# Mutational analysis of a nanobody against a gammaproteobacterial nucleotidyltransferase domain-containing protein

Target sequence: MIEQDFIRCKRQLLKLAEADPQINALWLYGSHAKGLAHEYSDLDLAVQFTRHETDVFTRRMRPEMLLIDWQQSLQLGDGQLSVIDLMQAPILLGIEVIQANTLWYCRERGLMMQGVGKIMSRYEIDYLQQEKITAAEGYGR

Starting nanobody (VHH) sequence: EVQLVESGGGLVQAGESLRLSCAASGSISSFVITGWYRQPPGKQREGVAAINSRGIALYAESVKGRFAISKANAKNTVYLQMNSLRPEDTAVYYCKVSNVYGDYWGQGTQVTVSS

The predicted pose of the binder on its target:
């Protein structure tokens, strides 16, 4: 995505997120967040929704509905945009979003911090458990 | 507070069509997502179709191309057009709406498709 299109899309996405009460927070991640984007790089977005959705069907559909809606609003084609539900992402992908540290929009800061905290806690537990297993195997010699 | 009334269920033959309606109390424009769900005999409730406030519709793979969800905001009503019905579509069909305060469910309408 060229710089002019990126600036336009960011401006429009901030307005779209603010107008949509389902969205609590919006992050940029991937190559654009790292300063490594080129003209064919897609726009990688992560969303935290305001409510936990217990229904599996609706939970799966929410980010897909946003992707389609935002592609139409931004006049983007297939493969130019990616939208994930941060709270449903694999832990390593969630950590990538947090480490990119590029928050574009936030409605309720307390809710956002709770979600980030959950992702970091799961990573610490899984990482610490992996380290204990690896260390025990090393001492087994 | 939201109340939902489903209608349009019944007994039909395989290959026929039905249209379900879900009338909501209060303004439908306050709903963020509206959907249809079904519970086949002896099975768990499953999602069928959903539509958001901007009109984007998504479907379960088993009904894609046969069912169509739509809404009429002026009538506070959501529809499910069910074409090419099959015996496996037999279920109680439920309307669900969601807003920022919570989820609301209808009481359900029976659809029975005979071979």
């Amino acid at each position: 995505m060229i710089e002019q299109d990126f600036i336009r899309c960011k401006r429009q996405l901030l307005k779209l997120a603010e107008a949509d009460p389902q969205i609590n927070a919006l992050w940029l991640y991937g190559s654009h967040a790292k300063g490594l984007a080129h003209e064919y790089s897609d726009l990688d977005l992560a969303v935290q929704f305001t409510r936990h959705e217990t229904d599996v069907f609706t939970r799966r559909m929410r980010p897909e509905m946003l992707l389609i809606d935002w592609q139409q609003s931004l006049q983007l084609g297939d493969g130019q945009l990616s939208v994930i539900d941060l709270m449903q992402a694999p832990i390593l992908l969630g950590i990538e979003v947090i480490q990119a540290n590029t928050l574009w929009y936030c409605r309720e800061r307390g809710l956002m911090m709770q979600g980030v905290g959950k992702i970091m806690s799961r990573y610490e537990i899984d990482y610490l458990q992996q380290e204990k297993i690896t260390a025990a195997e090393g001492y087994g010699r | 507070e939201v109340q939902l009334v489903e209608s349009g269920g019944g007994l039909v033959q395989a290959g026929e069509s039905l249209r379900l309606s879900c009338a909501a109390s209060g303004s439908i424009s306050s709903f963020v997502i509206t959907g249809w769900y079904r519970q086949p005999p002896g099975k768990q409730r499953e999602g069928v179709a959903a539509i958001n406030s901007r009109g984007i519709a998504l479907y379960a793979e088993s009904v894609k191309g046969r069912f169509a969800i739509s809404k009429a905001n002026a009538k506070n009503t959501v529809y499910l057009q069910m074409n090419s019905l099959r015996p496996e579509d037999t279920a109680v069909y439920y309307c669900k709406v969601s807003n920022v305060y919570g989820d609301y469910w209808g009481q359900g309408t029976q659809v029975t498709v005979s071979s």

The site on the target comprises the helical residues Phe57, Thr58, Met61, Glu64, Met65, Ile68, Asp69 and Gln72, and the loop residues Pro21, Gln22, Thr50, Arg51, Glu53 and Asp55. Initially, the binder's CDR2 faces the helical surface, CDR3 meets the loops, and CDR1 and framework Tyr37 touch both. Numbering is sequential along each chain and follows no antibody scheme. All structures and changes in binding are computed, and none has been checked experimentally.

## 1. I51F

Binder Ile51, in CDR2, only grazes target Met65. When introduced into this binder, I51F is predicted to impair binding. Phenylalanine makes the same marginal contact, so the interface offers no explanation, although the larger ring may fit poorly within the nanobody.

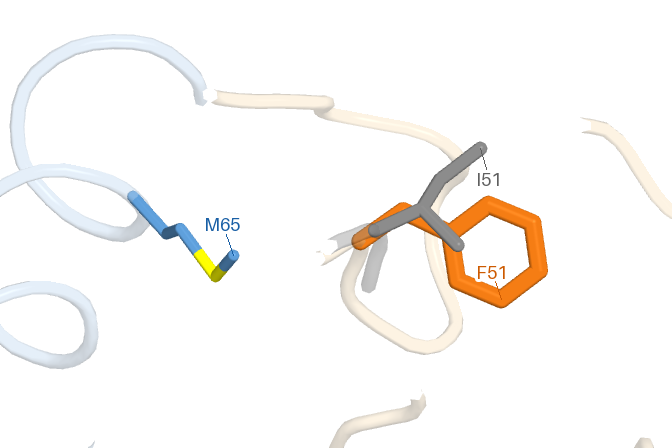
I51F beside target Met65, with the old side chain in gray, the new one in orange and target residues in blue. Here and below, any dashes link polar atoms that lie close in one sampled model; the text counts only contacts that most of the models share.

## 2. V32R, A50K and V100T

Binder Val32 (CDR1) rests against target Gln22, Ala50 (CDR2) lightly touches Phe57 and Met65, and Val100 (CDR3) lies on Pro21. Our model estimates that V32R, A50K and V100T together greatly diminish binding. The complex can no longer be modelled reliably. A lysine facing a hydrophobic patch is a plausible liability, but the mutations are not tested separately.

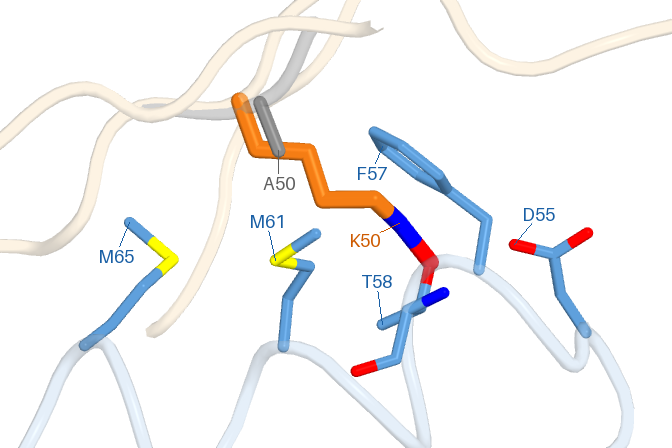
A50K with target Asp55, Phe57, Thr58, Met61 and Met65.

## 3. I51N

Binder Ile51 lies at the fringe of target Met65. Predicted affinity after I51N is reduced. The faint contact persists. Since both an aromatic and a polar replacement fare worse, isoleucine may serve mainly to support CDR2.

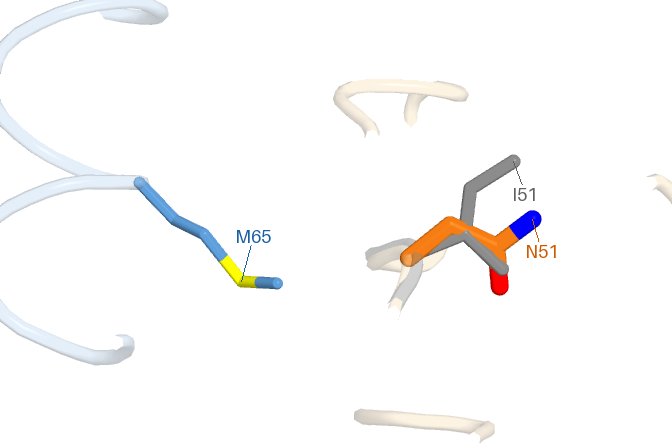
I51N beside target Met65.

## 4. L58W

Binder Leu58, in CDR2, sits against target Met61, Glu64 and Met65. For binding, L58W is predicted to be about neutral, and it is not retained. Tryptophan keeps both methionine contacts and hydrogen-bonds to Glu64, while binder Asn52 gains a hydrogen bond to Asp69. However, binder Tyr37 loses Asp55 and Ile56 loses Met65, so gains and losses may cancel.

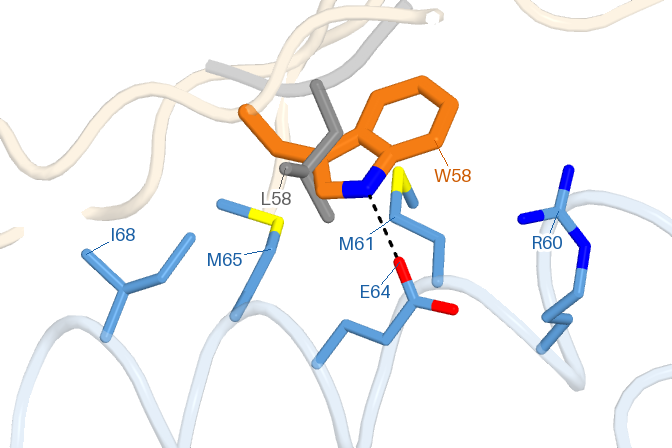
L58W with target Arg60, Met61, Glu64, Met65 and Ile68.

## 5. I33F, I56K and G102E

Binder Ile33 (CDR1) contacts target Arg62 and Met65, Ile56 (CDR2) covers Met65, Ile68 and Asp69, and Gly102 (CDR3) skirts Arg51. Compared with the running best, I33F, I56K and G102E together produce looser modelled binding. Phe33 only brushes Met65, Lys56 keeps just Ile68, and Glu102 remains marginal to Arg51. Poorer coverage of Met65 may be responsible, though no single mutation can be blamed.

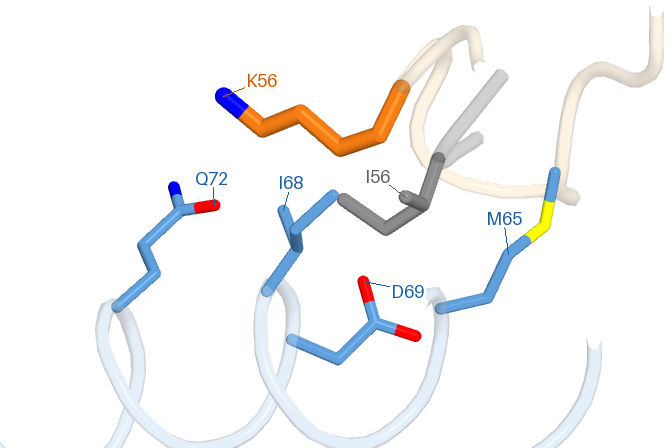
I56K with target Met65, Ile68, Asp69 and Gln72.

## 6. Y101R

Binder Tyr101, in CDR3, makes glancing contact with target Arg51. Y101R is predicted to have essentially no effect on binding and is not kept. The arginine finds no persistent partner, suggesting that this side chain contributes little.

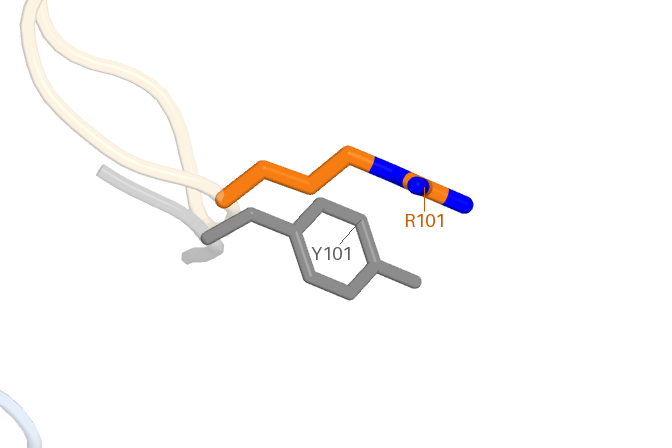
Y101R, with no target residue near enough to be drawn.

## 7. G102D

Binder Gly102 lies at the edge of target Arg51. Our model estimates that G102D boosts binding, and this variant becomes the running best. Asp102 itself hardly contacts Arg51. Elsewhere, binder Val100 gains target Thr50, Lys96 approaches the like-charged Arg51, and Arg54 loses its hydrogen bond to Ser73. Longer-range attraction to Arg51 or a less flexible CDR3 could account for the gain, but the contacts do not settle this.

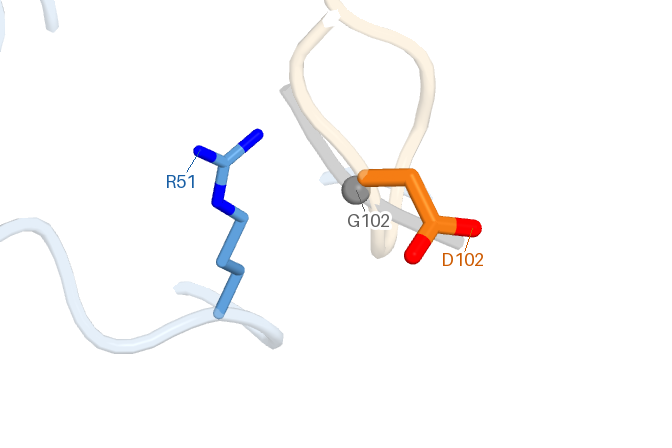
G102D beside target Arg51.

## 8. R54W

Binder Arg54, in CDR2, lies against target Asp69 and forms a salt bridge with it. Predicted affinity after R54W is sharply reduced. No dependable binding arrangement emerges, perhaps because a bulky, largely nonpolar ring is a poor partner for the carboxylate.

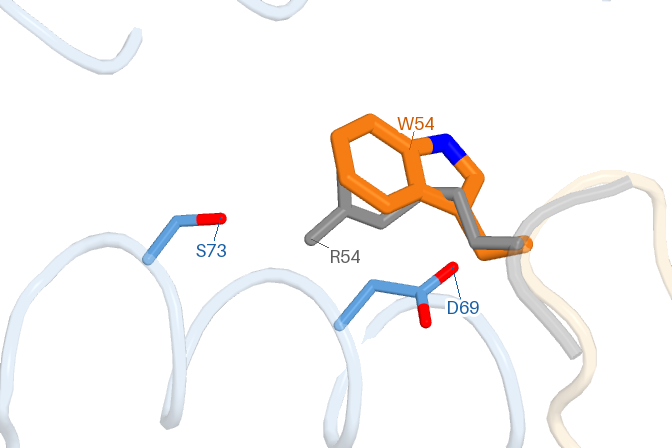
R54W with target Asp69 and Ser73.

## 9. D103H

Binder Asp103, in CDR3, forms a salt bridge with target Arg51 while lying close to the similarly charged Glu53. For binding, D103H is predicted to be strongly detrimental. Histidine makes no stable target contact, and binder Asn99 loses its backbone hydrogen bond to Arg51. The salt bridge appears to anchor CDR3 and to outweigh any repulsion from Glu53.

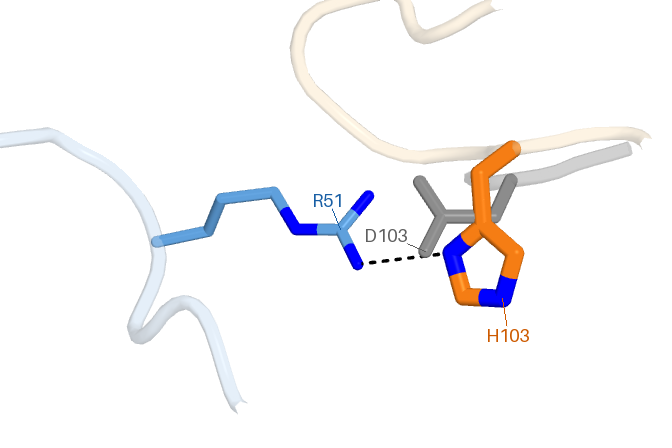
D103H beside target Arg51.

## 10. D103L

Binder Asp103 pairs with target Arg51, near Glu53. Compared with the running best, D103L produces looser modelled binding. Leucine rests against Arg51, binder Val100 gains a backbone hydrogen bond to that residue, and Lys96 gains a hydrogen bond to Thr58. These contacts may explain why the penalty is smaller than with histidine, but they apparently cannot replace the charge pair.

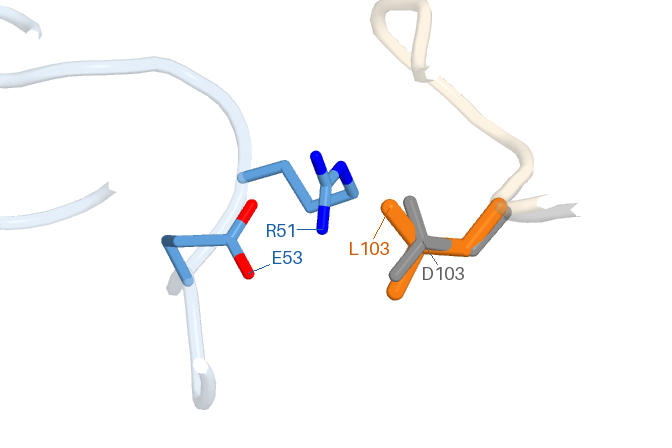
D103L with target Arg51 and Glu53.

## 11. A50P

In the running best, binder Ala50 contacts target Phe57. When introduced into this binder, A50P is predicted to impair binding. Proline reaches Met61 and Met65 as well as Phe57, but binder Val100 loses Thr50. Proline lacks a backbone NH and may distort the strand leading into CDR2, outweighing its added hydrophobic contact.

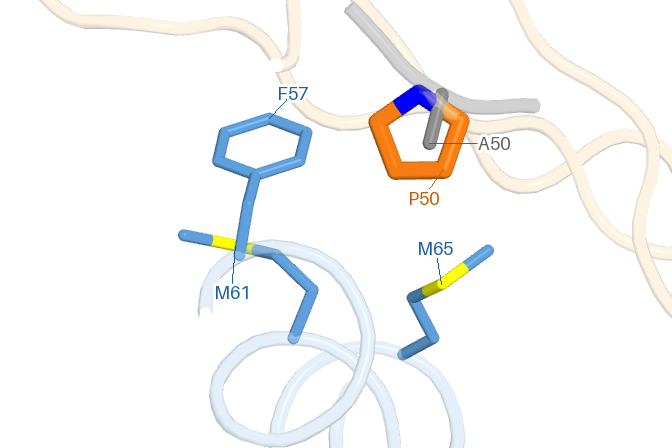
A50P with target Phe57, Met61 and Met65.

## 12. R54N

Binder Arg54 is salt-bridged to target Asp69. Our model estimates that R54N boosts binding, and it joins G102D in the running best. Asparagine stays against Asp69 and hydrogen-bonds to it. A positive charge is thus dispensable, and a short amide may engage the carboxylate at a lower cost in flexibility than arginine does.

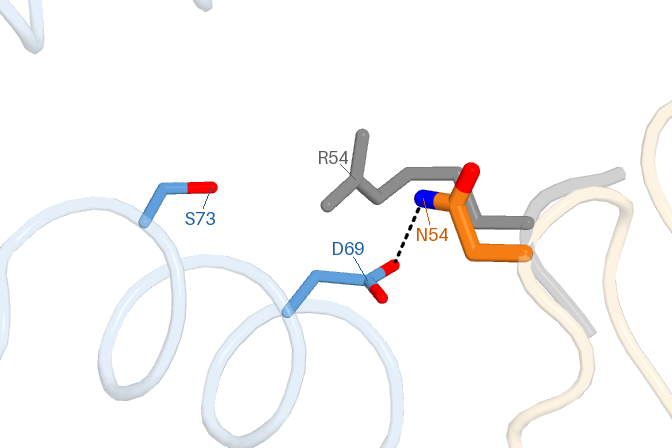
R54N with target Asp69 and Ser73.

## 13. I51V, I56V and V100Y

Binder Ile51 grazes target Met65, Ile56 lies across Met65 and Ile68, and Val100 contacts Pro21 and Thr50. Predicted affinity after I51V, I56V and V100Y is reduced. Both new valines keep the same partners, Tyr100 exchanges Thr50 for Gln22, and binder Ile33 contacts Arg62. Smaller CDR2 side chains or the loss of Thr50 could contribute, but their effects cannot be separated.

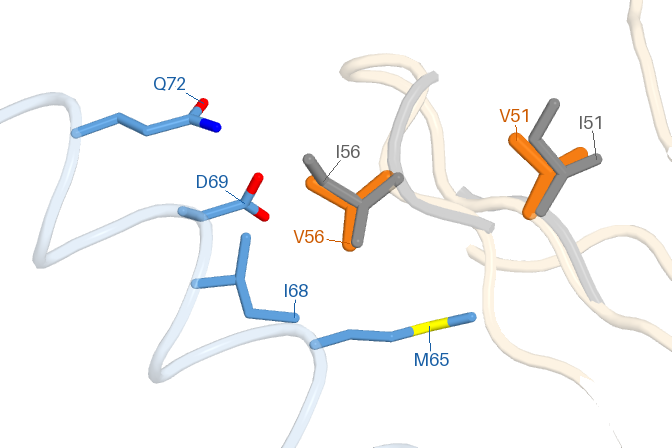
I56V and I51V with target Met65, Ile68, Asp69 and Gln72.

## 14. I33V, N54V and D102S

In the running best, binder Ile33 contacts target Met65, Asn54 hydrogen-bonds to Asp69, and Asp102 has a backbone hydrogen bond to Arg51. For binding, the combination of I33V, N54V and D102S is predicted to be strongly detrimental. Val33 leaves Met65 and merely brushes Gln22, Val54 touches Asp69 without a hydrogen bond, and Ser102 scarcely reaches Arg51. Binder Asn52 also loses its hydrogen bond to Asp69, and Val100 loses Thr50. The penalty probably reflects losses spread across the CDRs.

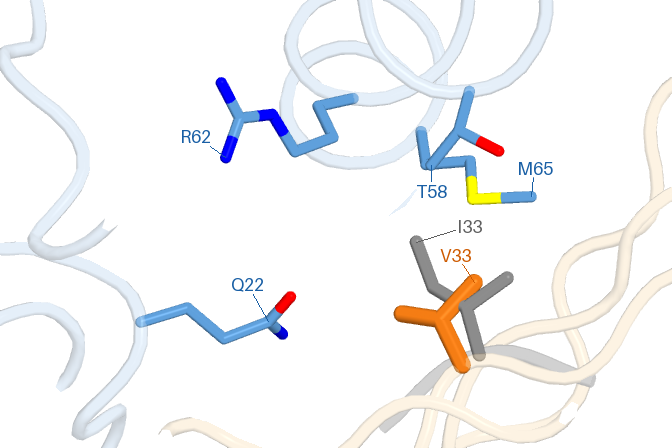
I33V with target Gln22, Thr58, Arg62 and Met65.

## 15. V32A, I33F and K96R

Binder Val32 touches target Gln22, Ile33 touches Met65, and Lys96 (CDR3) forms a salt bridge with Glu53 near the positive Arg51. Compared with the running best, V32A, I33F and K96R together produce tighter modelled binding, and all are carried forward. Ala32 retains Gln22, Phe33 spreads over Thr58, Met61 and Met65, and Arg96 keeps the salt bridge while adding a hydrogen bond to Thr58. Binder Val100 gains Gln22 and Asp103 is no longer close to Glu53, although Tyr37 loses its hydrogen bond to Asp55.

Fuller coverage of the helical surface is a likely cause, but no mutation is isolated. Phe33 made little contact in variant 5, so its fit seems to depend on the accompanying residues.

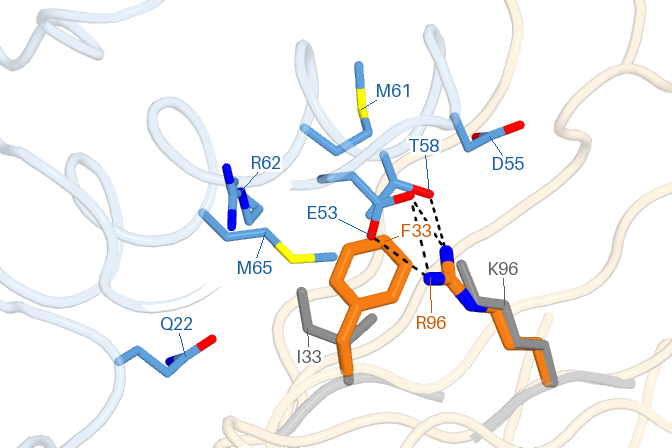
K96R and I33F with target Gln22, Glu53, Asp55, Thr58, Met61, Arg62 and Met65.

## 16. Y101R

Binder Tyr101 still makes only slight contact with target Arg51. In this background, Y101R is predicted to have essentially no effect on binding, and tyrosine stays. Arginine is equally peripheral, consistent with variant 6.

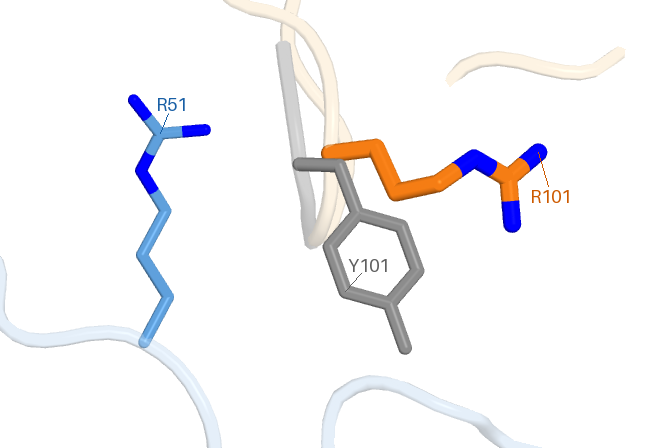
Y101R beside target Arg51.

## 17. Y59R

Binder Tyr59, in CDR2, brushes target Phe57. Our model estimates that Y59R leaves binding about the same, and it is not adopted. Arginine is just as marginal to Phe57, suggesting that this position lies outside the core of the interface.

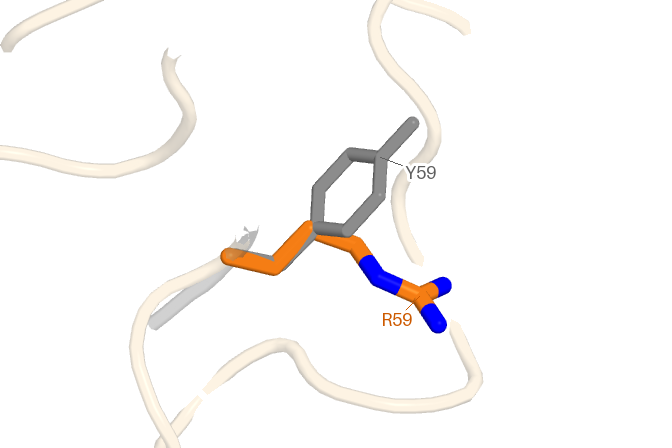
Y59R, with no target residue within drawing distance.

## Final design and features favored at this site

The best design overall is variant 15, which carries V32A, I33F, R54N, K96R and G102D. It is predicted to bind far better than the starting nanobody, and its interface is modelled with confidence.

Final sequence: EVQLVESGGGLVQAGESLRLSCAASGSISSFAFTGWYRQPPGKQREGVAAINSNGIALYAESVKGRFAISKANAKNTVYLQMNSLRPEDTAVYYCRVSNVYDDYWGQGTQVTVSS

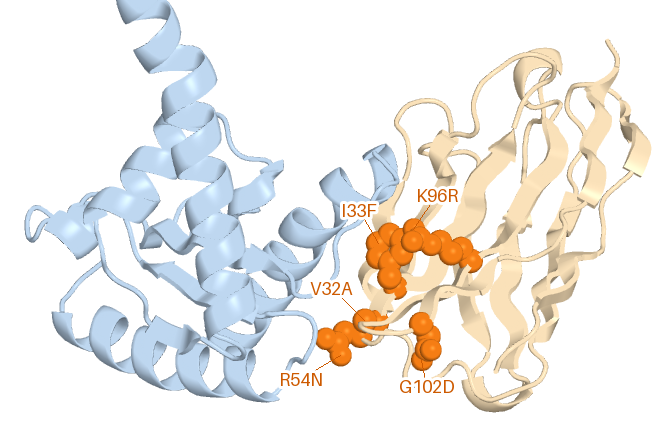
The final complex, with the target in pale blue, the binder in pale orange and side chains that differ from the start as orange spheres.

The predictions favor hydrophobic coverage of target Phe57, Met61, Met65 and Ile68, supplied here by binder Phe33, Ala50, Ile56 and Leu58, with tryptophan also tolerated at 58. Beside this patch, target Asp69 is best served by compact hydrogen-bond donors, as in binder Asn52 and Asn54. At the loops, the predictions favor aspartate at binder 103 to pair with target Arg51, another aspartate at 102, and a basic residue at 96 to pair with Glu53. Binder Arg96 and Tyr37 hydrogen-bond to target Thr58, while the small nonpolar Ala32 and Val100 together cover Pro21, Gln22 and Thr50.

The predictions disfavor removing the charge at binder 103, placing tryptophan at 54 or proline at 50, and replacing Ile51 despite its scant target contact. Lysine at 50 or 56, facing the hydrophobic patch, is also suspect, although the evidence comes only from combined mutations. Arginine at the peripheral positions 59 and 101 offers no predicted gain.